The target was a bacterial four helix bundle protein.

Target sequence: MNNKEFAKQLEVRTRLFGISVIKLSATLPNTIEGKVIRNQITKSGTSIGANYREANRSRSKKDFKNKIKISESEASETEYWLEIINDLNWVESKQLNTIIKEAKELLALFTSIANKL

Starting nanobody sequence: EVQLVESGGGVVQPGRSLRLSCAASGFTFSSHDMHWVRQAPGKGLEWIGYIAKDGSTLYNPSLKSLVTISRDDSTNTLYLQMNSLRAEDTAIYYCAKDNDDYDEPGEYTFNFYWGKGTLVTVSS

Predicted complex (target, then binder):
Amino acid sequence: MNNKEFAKQLEVRTRLFGISVIKLSATLPNTIEGKVIRNQITKSGTSIGANYREANRSRSKKDFKNKIKISESEASETEYWLEIINDLNWVESKQLNTIIKEAKELLALFTSIANKL
Amino acid sequence: EVQLVESGGGVVQPGRSLRLSCAASGFTFSSHDMHWVRQAPGKGLEWIGYIAKDGSTLYNPSLKSLVTISRDDSTNTLYLQMNSLRAEDTAIYYCAKDNDDYDEPGEYTFNFYWGKGTLVTVSS
Repeated sequence: MNNKEFAKQLEVRTRLFGISVIKLSATLPNTIEGKVIRNQITKSGTSIGANYREANRSRSKKDFKNKIKISESEASETEYWLEIINDLNWVESKQLNTIIKEAKELLALFTSIANKL
Repeated sequence: EVQLVESGGGVVQPGRSLRLSCAASGFTFSSHDMHWVRQAPGKGLEWIGYIAKDGSTLYNPSLKSLVTISRDDSTNTLYLQMNSLRAEDTAIYYCAKDNDDYDEPGEYTFNFYWGKGTLVTVSS
């Protein structure tokens, strides 16, 4: 196993997660409150991978740590919005639980990376 | 020279438990966070969790109820306890040590020394 392969797989995983969030957000109600949550979760959900990709291209350990902390924060925020969507019963629980599970896994993973730094 | 040697893999029946070991040498084991990662056939890497030098743990939430990571600093050994094994737990299991050397750009993501891996096959 090598570190570049692991990092590449995580970049792909976080991009696919962002896509799944975009697809989920498209199913939210077309109401004022639904549009607010759609905007927030789309931004946070796609930012996880965007910041991780930038972290892997950072020029210093401090910059890398800062970018990882951002990905961690965006994963936490995304989980929060998903929990709100779930509590409101806006989306079928089975589909939503899959996305929530991935958000929690990404959060735990980025937390472990950040703690190492 | 850093060495990580996993053991305890093999063929096990579904529903059984298995404990994997990782013997560490070439560094001060008690001063490092240690990780477990697995890769099922045809799938990407799945992070299982880590145990910090102070003994605190953080797990992949999907596996948290099924696994326990522990360490024995007196024997420089990392453990992964797996319970109620299922066919989907078939994978190569790696232990990994954090790397303290971040001298080059792009080395800061999961910059580990990796073990050789041990194969666990869950089959009836």

All structures and changes in binding described here were predicted by computation, and none was measured.

## Mutant 1: D98E and F110E

Two substitutions were made in the nanobody's CDR3 loop, where D98 had rested against target K116 and F110 against target F6 and I113. The pair was predicted to weaken binding, and the starting design remained the parent sequence. The mutant could not be placed reliably on the target. A charge facing hydrophobic residues was a plausible cause, although D98E may have contributed.

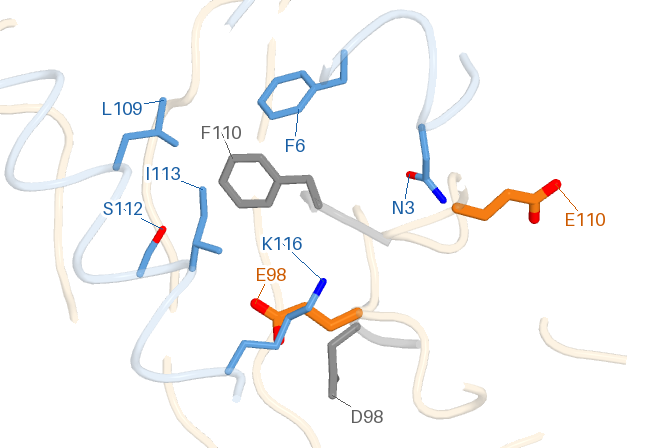
F110E and D98E overlaid on the parent pose near target F6, I113 and K116, with old side chains gray, new ones orange and target residues blue. The close-ups each come from a single predicted structure, whose polar contacts are dashed; the text counts only contacts that most of the models share.

## Mutant 2: D33Y and G106R

D33Y in CDR1 and G106R in CDR3 replaced residues that had made no consistent contact with the target. Computed binding went up sharply, and the mutant became the parent sequence. Y33 lay against target K116, while R106 only grazed target K4 and A7. The added packing at position 33 may have helped, but neither substitution was tested alone.

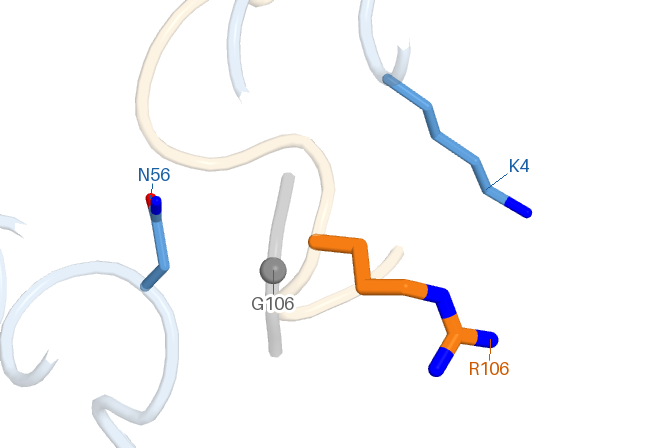
G106R with target K4 and N56.

## Mutant 3: T109G

T109G removed a CDR3 side chain from a residue that had hydrogen-bonded to target Y52 and packed against Y52 and I113. The calculation strongly disfavored it, and the parent sequence was kept. G109 merely brushed target N56 and F64, and binder Y108 exchanged its contact with target F64 for one with K4. Glycine probably left hydrophobic surface uncovered and made the loop more flexible.

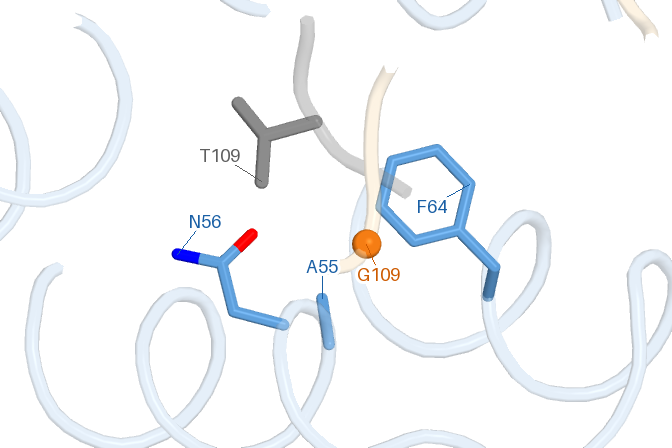
T109G near target A55, N56 and F64, with the parent nanobody overlaid on the new pose.

## Mutant 4: H35Q and F110Y

H35Q altered a CDR1 residue at the fringe of target K116, and F110Y added a hydroxyl to the CDR3 ring contacting target F6, L109 and I113. The mutant came out far behind in the prediction and was dropped. Q35 hydrogen-bonded to target K116, but Y110 now met target F64, I113 and L117, and binder T109 lost its hold on target Y52. The hydroxyl may have suited the original nonpolar site poorly, though the two effects were not separated.

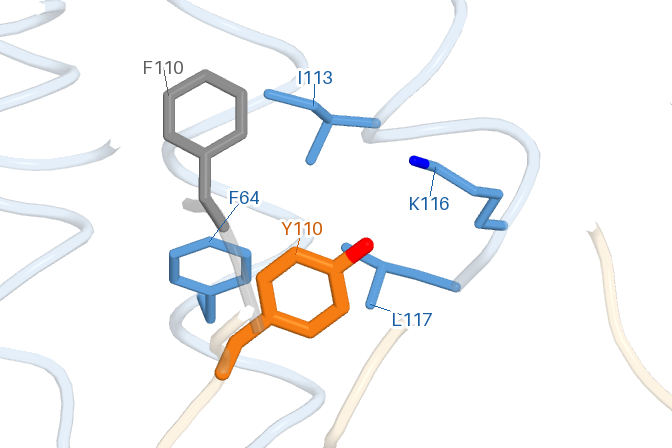
F110Y near target F64, I113, K116 and L117, with the parent nanobody overlaid on the new pose.

## Mutant 5: L58M and F110N

L58M changed a CDR2 residue lying against target T111 and S112, while F110N replaced the ring beside target F6, L109 and I113. Computed binding fell steeply, so the parent sequence stood. No dependable bound structure emerged. A polar amide was probably a poor match for that hydrophobic patch, but a cost from L58M could not be excluded.

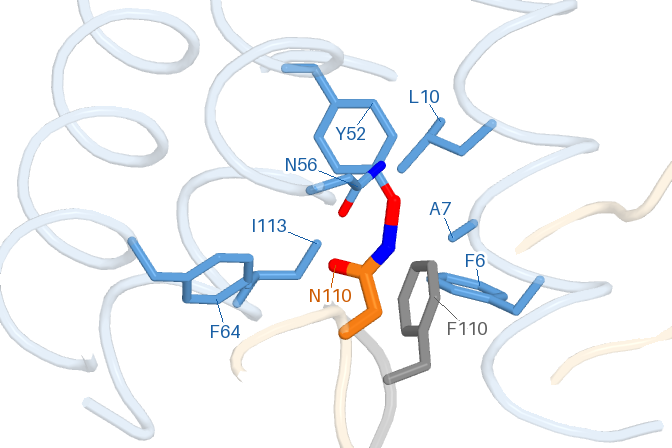
F110N with target F6, L10, Y52, F64 and I113.

## Mutant 6: Y33R and T109A

Y33R replaced the CDR1 ring resting on target K116, and T109A shortened the CDR3 residue that touched target Y52 and I113. The calculation favored this mutant, and both substitutions were carried forward. R33 kept the K116 contact and added a hydrogen bond to the backbone of target S112. A109 lost the hydrogen bond to target Y52 but fitted against target F64 and I113. Either the reach of arginine or the compact methyl group of alanine could have accounted for the gain.

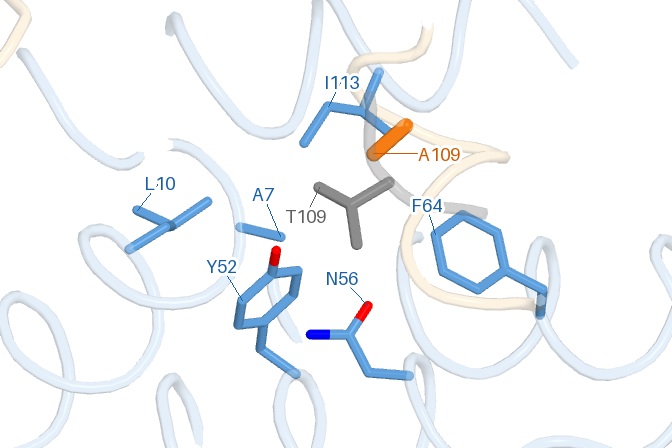
T109A with target Y52, N56, F64 and I113.

## Mutant 7: R33N and Y50S

R33N and Y50S shortened two side chains near the target's C terminus, where R33 had engaged target S112 and K116, and CDR2 residue Y50 had engaged target S112 and N115. The pair was predicted to weaken binding greatly and was not kept. N33 and S50 hydrogen-bonded to target N115 and S112, respectively, but their packing was gone and the nanobody shifted position. Hydrogen bonds from short residues apparently could not replace the coverage of larger ones.

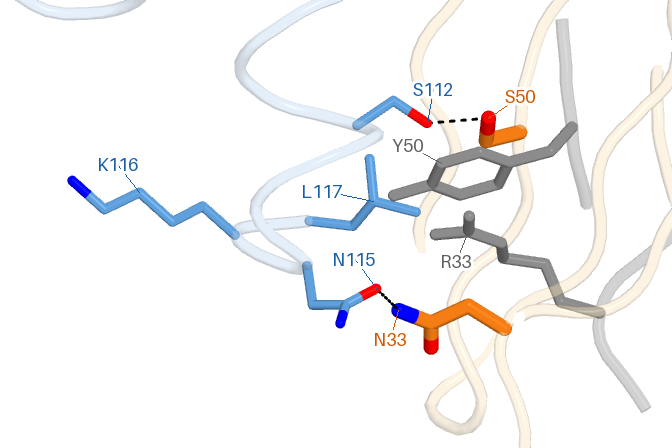
R33N and Y50S with target S112, N115, K116 and L117.

## Mutant 8: R106N and F110E

R106N removed a positive charge that touched target A7 and N56 and lay near the like charges of target K8 and R57. F110E put an acid in place of the ring among target F6, L10, L109 and I113. The prediction left this mutant far behind the parent sequence, with no reliable binding geometry. Any relief from repulsion was probably outweighed by the cost of burying a carboxylate.

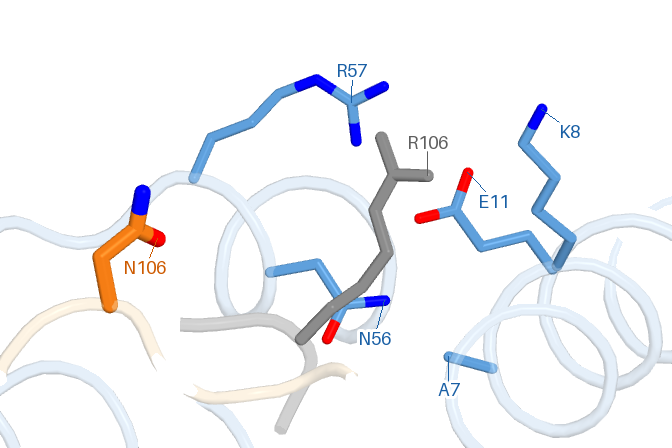
R106N overlaid on the parent pose near target A7, K8, N56 and R57.

## Mutant 9: F110P

F110P alone replaced the CDR3 phenylalanine that contacted target F6, L10, L109 and I113. Computed binding went up, making this the new parent sequence. P110 retained only the contacts with target F6 and I113. Binder D100 took over from D98 in a salt bridge to target K116, and binder Y102 gained a backbone hydrogen bond to target K61. Proline probably kept the site nonpolar while restricting the loop to a favorable shape.

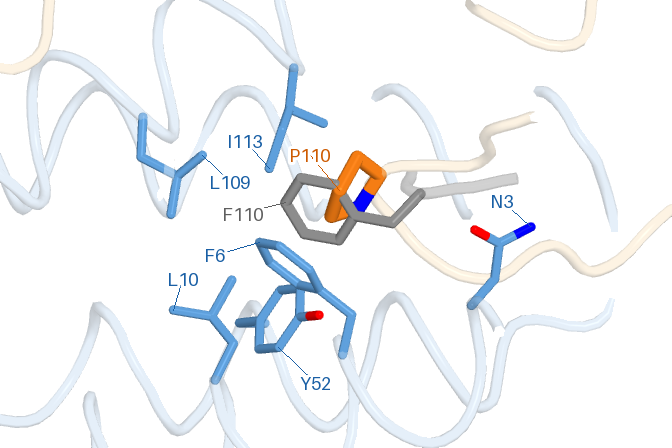
F110P with target F6, L10, L109 and I113.

## Mutant 10: R106N

R106N was next made on its own, at a CDR3 position that now leaned on target N56 and R57. Predicted binding was essentially unchanged, and arginine was retained. N106 made only glancing contact with target residues N56 through R59, suggesting that the packing and charge of arginine contributed little overall.

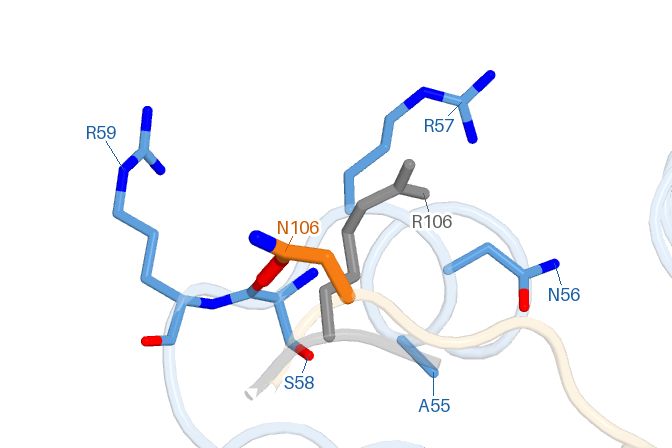
R106N with target N56, R57, S58 and R59.

## Mutant 11: R33K and R106Q

R33K exchanged the CDR1 residue that reached target S112 and K116, and R106Q changed the CDR3 residue beside target N56 and R57. The mutant was disfavored by the calculation and set aside. K33 hydrogen-bonded to the target backbone at S112 and N115 but packed against L117 instead of K116, while Q106 met target F64. Binder D98 also lost contact with target K116, so reduced coverage of that lysine was a possible cause.

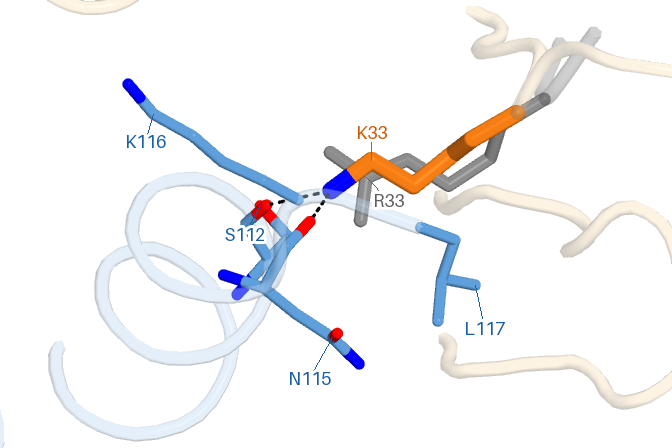
R33K with target S112, N115, K116 and L117.

## Mutant 12: F112Y

F112Y added a hydroxyl to a CDR3 residue whose backbone hydrogen-bonded to target N3. Computed binding dropped sharply, and phenylalanine stayed. No trustworthy pose was obtained, and the original backbone contact did not explain this sensitivity to the side chain. The ring may have supported the loop in a setting that could not accommodate a hydroxyl.

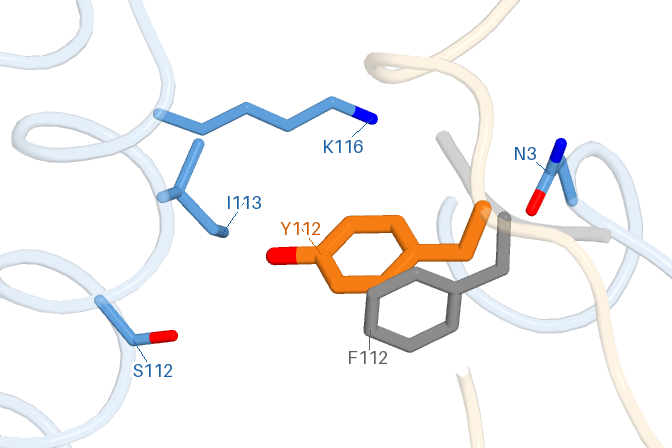
F112Y with target N3, S112, I113 and K116.

## Mutant 13: E107V and N111S

E107V and N111S were combined in CDR3, where E107 had lain against target F64 and N111 had hydrogen-bonded to target N3. The calculation strongly disfavored the pair, and neither was kept. The bound arrangement was too uncertain to assign contacts. Serine may have been too short to reach N3, or the branched valine may have distorted the loop.

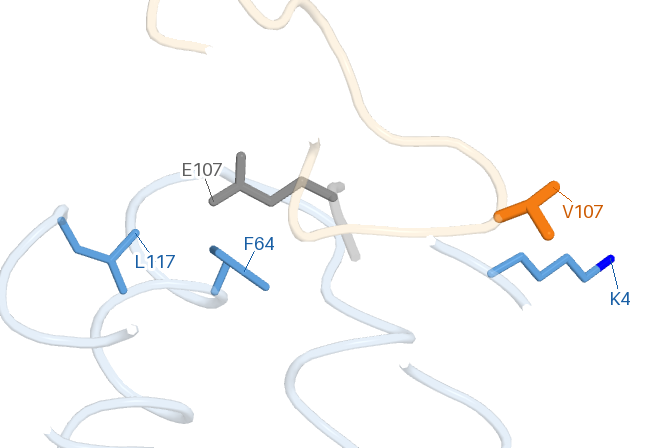
E107V overlaid on the parent pose near target K4, F64 and L117.

## Mutant 14: Y108F and P110Q

Y108F removed the hydroxyl from a CDR3 ring touching target N3, K4 and A7, and P110Q replaced the proline against target F6 and I113. A large loss of binding was predicted, leaving the parent sequence in place. Although no reliable complex was available to inspect, the result resembled those of other mutants with a polar residue at position 110. The share due to Y108F remained unknown.

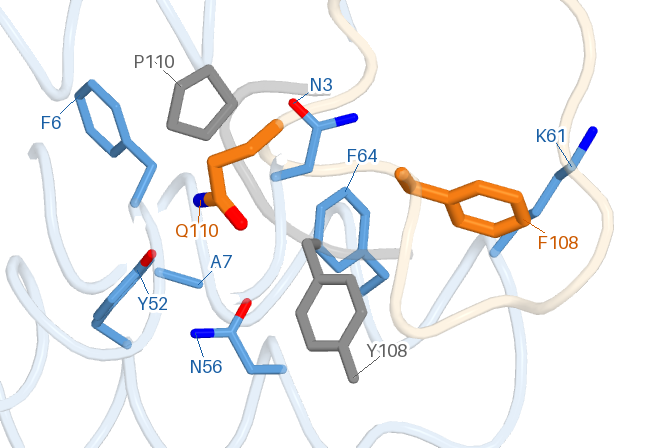
Y108F and P110Q overlaid on the parent pose near target N3, F6, A7 and F64.

## Mutant 15: N111L

N111L swapped the CDR3 amide that hydrogen-bonded to target N3 for a hydrophobic group of similar size. It came out behind in the prediction and was not adopted. L111 bonded to N3 through its backbone and packed against target F64 and I113. Elsewhere, binder Y50, L58 and Y108 lost contacts with target N115, T111 and N3, respectively. These losses seemed to outweigh both the added packing and new hydrogen bonds to target Q9 and K61.

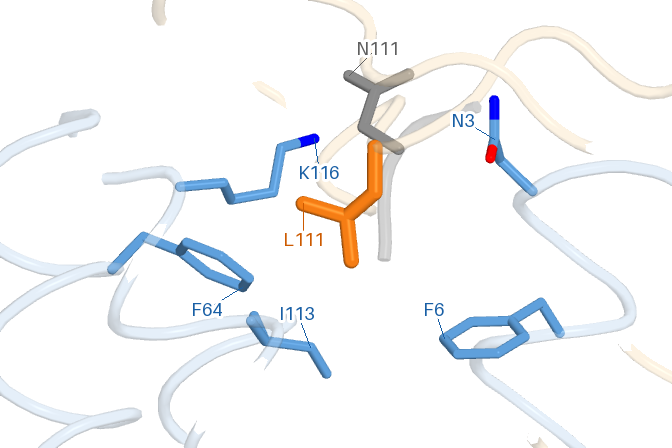
N111L with target N3, F6, F64 and I113.

## Mutant 16: R106Y and A109G

R106Y replaced the CDR3 arginine beside target N56 and R57. A109G removed the methyl group that met target F64, I68 and I113, at a residue whose backbone bonded to target Y52 and N56. Computed binding went down markedly, and the parent sequence was retained. Y106 lay against target K61 and F64, while G109 kept only the bond to N56. As with T109G, lost packing and a looser loop were likely causes, although R106Y was not isolated.

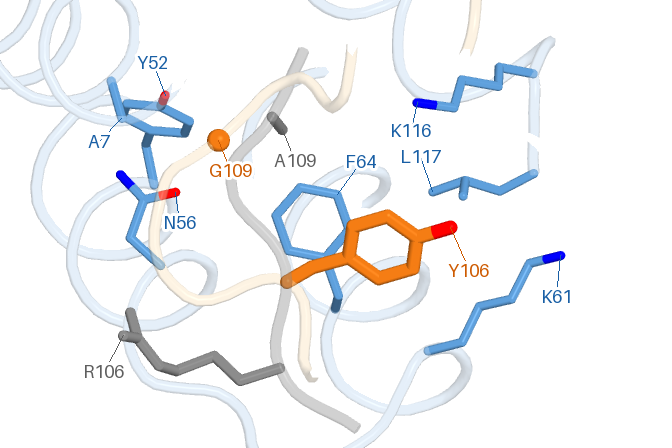
A109G and R106Y with target Y52, N56, K61 and F64.

## Mutant 17: A109G and P110F

A109G was paired with P110F, changing adjacent CDR3 residues that together had covered target F6, F64, I68 and I113. The mutant fell far behind in the prediction and was discarded. F110 contacted target F6, L109, S112 and I113, but G109 made only a backbone hydrogen bond to target K116. The binder D100 and Y102 interactions that had arrived with proline disappeared. Both substitutions probably relaxed the loop, and the larger ring did not compensate.

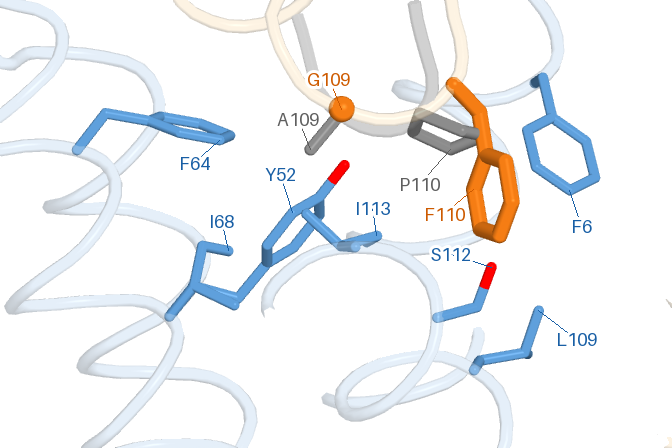
A109G and P110F with target F6, Y52, F64, I68 and I113.

## Mutant 18: R106Q

R106Q alone replaced the CDR3 arginine resting on target N56 and R57. The calculation showed no clear preference, so the parent sequence was unchanged. Q106 only skimmed target S58, again suggesting that this position contributed little. The result also pointed to R33K as the likelier source of the loss in mutant 11.

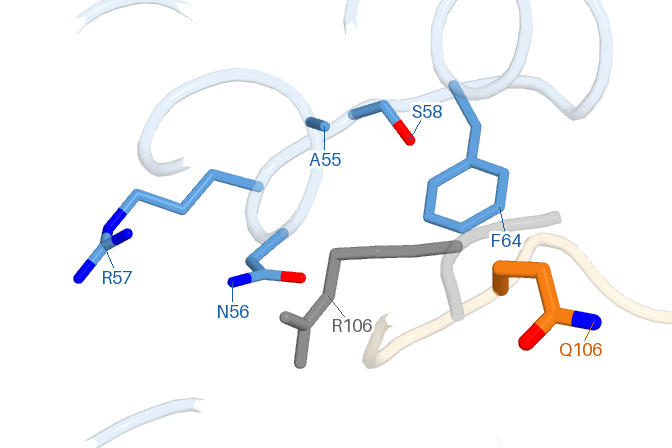
R106Q with target N56, R57, S58 and F64.

## The final design and the target's preferences

Mutant 9 was the best design overall. It differed from the start by D33R, G106R, T109A and F110P and was predicted to bind far more strongly, with a confidently modelled interface.

Final sequence: EVQLVESGGGVVQPGRSLRLSCAASGFTFSSHRMHWVRQAPGKGLEWIGYIAKDGSTLYNPSLKSLVTISRDDSTNTLYLQMNSLRAEDTAIYYCAKDNDDYDEPREYAPNFYWGKGTLVTVSS

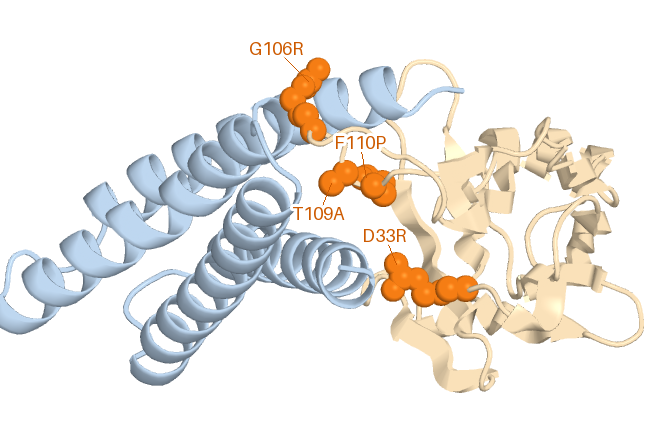
The whole final complex, with the target pale blue, the nanobody pale orange and the side chains that differ from the start as orange spheres.

The predictions favored a compact, nonpolar CDR3 segment against the target's hydrophobic patch of F6, F64, I68 and I113. Alanine at binder position 109 supplied a methyl group for packing, along with backbone hydrogen bonds to target Y52 and N56. Proline was preferred to phenylalanine at 110, suggesting that loop shape mattered more than side-chain size. Next to these, asparagine at 111 and phenylalanine at 112 were favored where the loop bonded to target N3.

Near target S112, N115 and K116, the best predicted combination was a long, hydrogen-bonding arginine at binder position 33 with tyrosine at 50. Framework residues also carried part of the interface, with L45 and W114 against target M1 and F6, and W47 and P61 along the target's C-terminal helix, but these were never varied. Binder position 106 was tolerant, accepting arginine, asparagine or glutamine about equally.

The predictions argued against glycine at binder position 109, leucine at 111, tyrosine at 112 and shortening 33 and 50 together. Every mutant with a charged or polar side chain at 110 was also disfavored, although each carried a second substitution. New hydrogen bonds generally did not raise computed binding when they came at the expense of the packing around positions 33 and 109.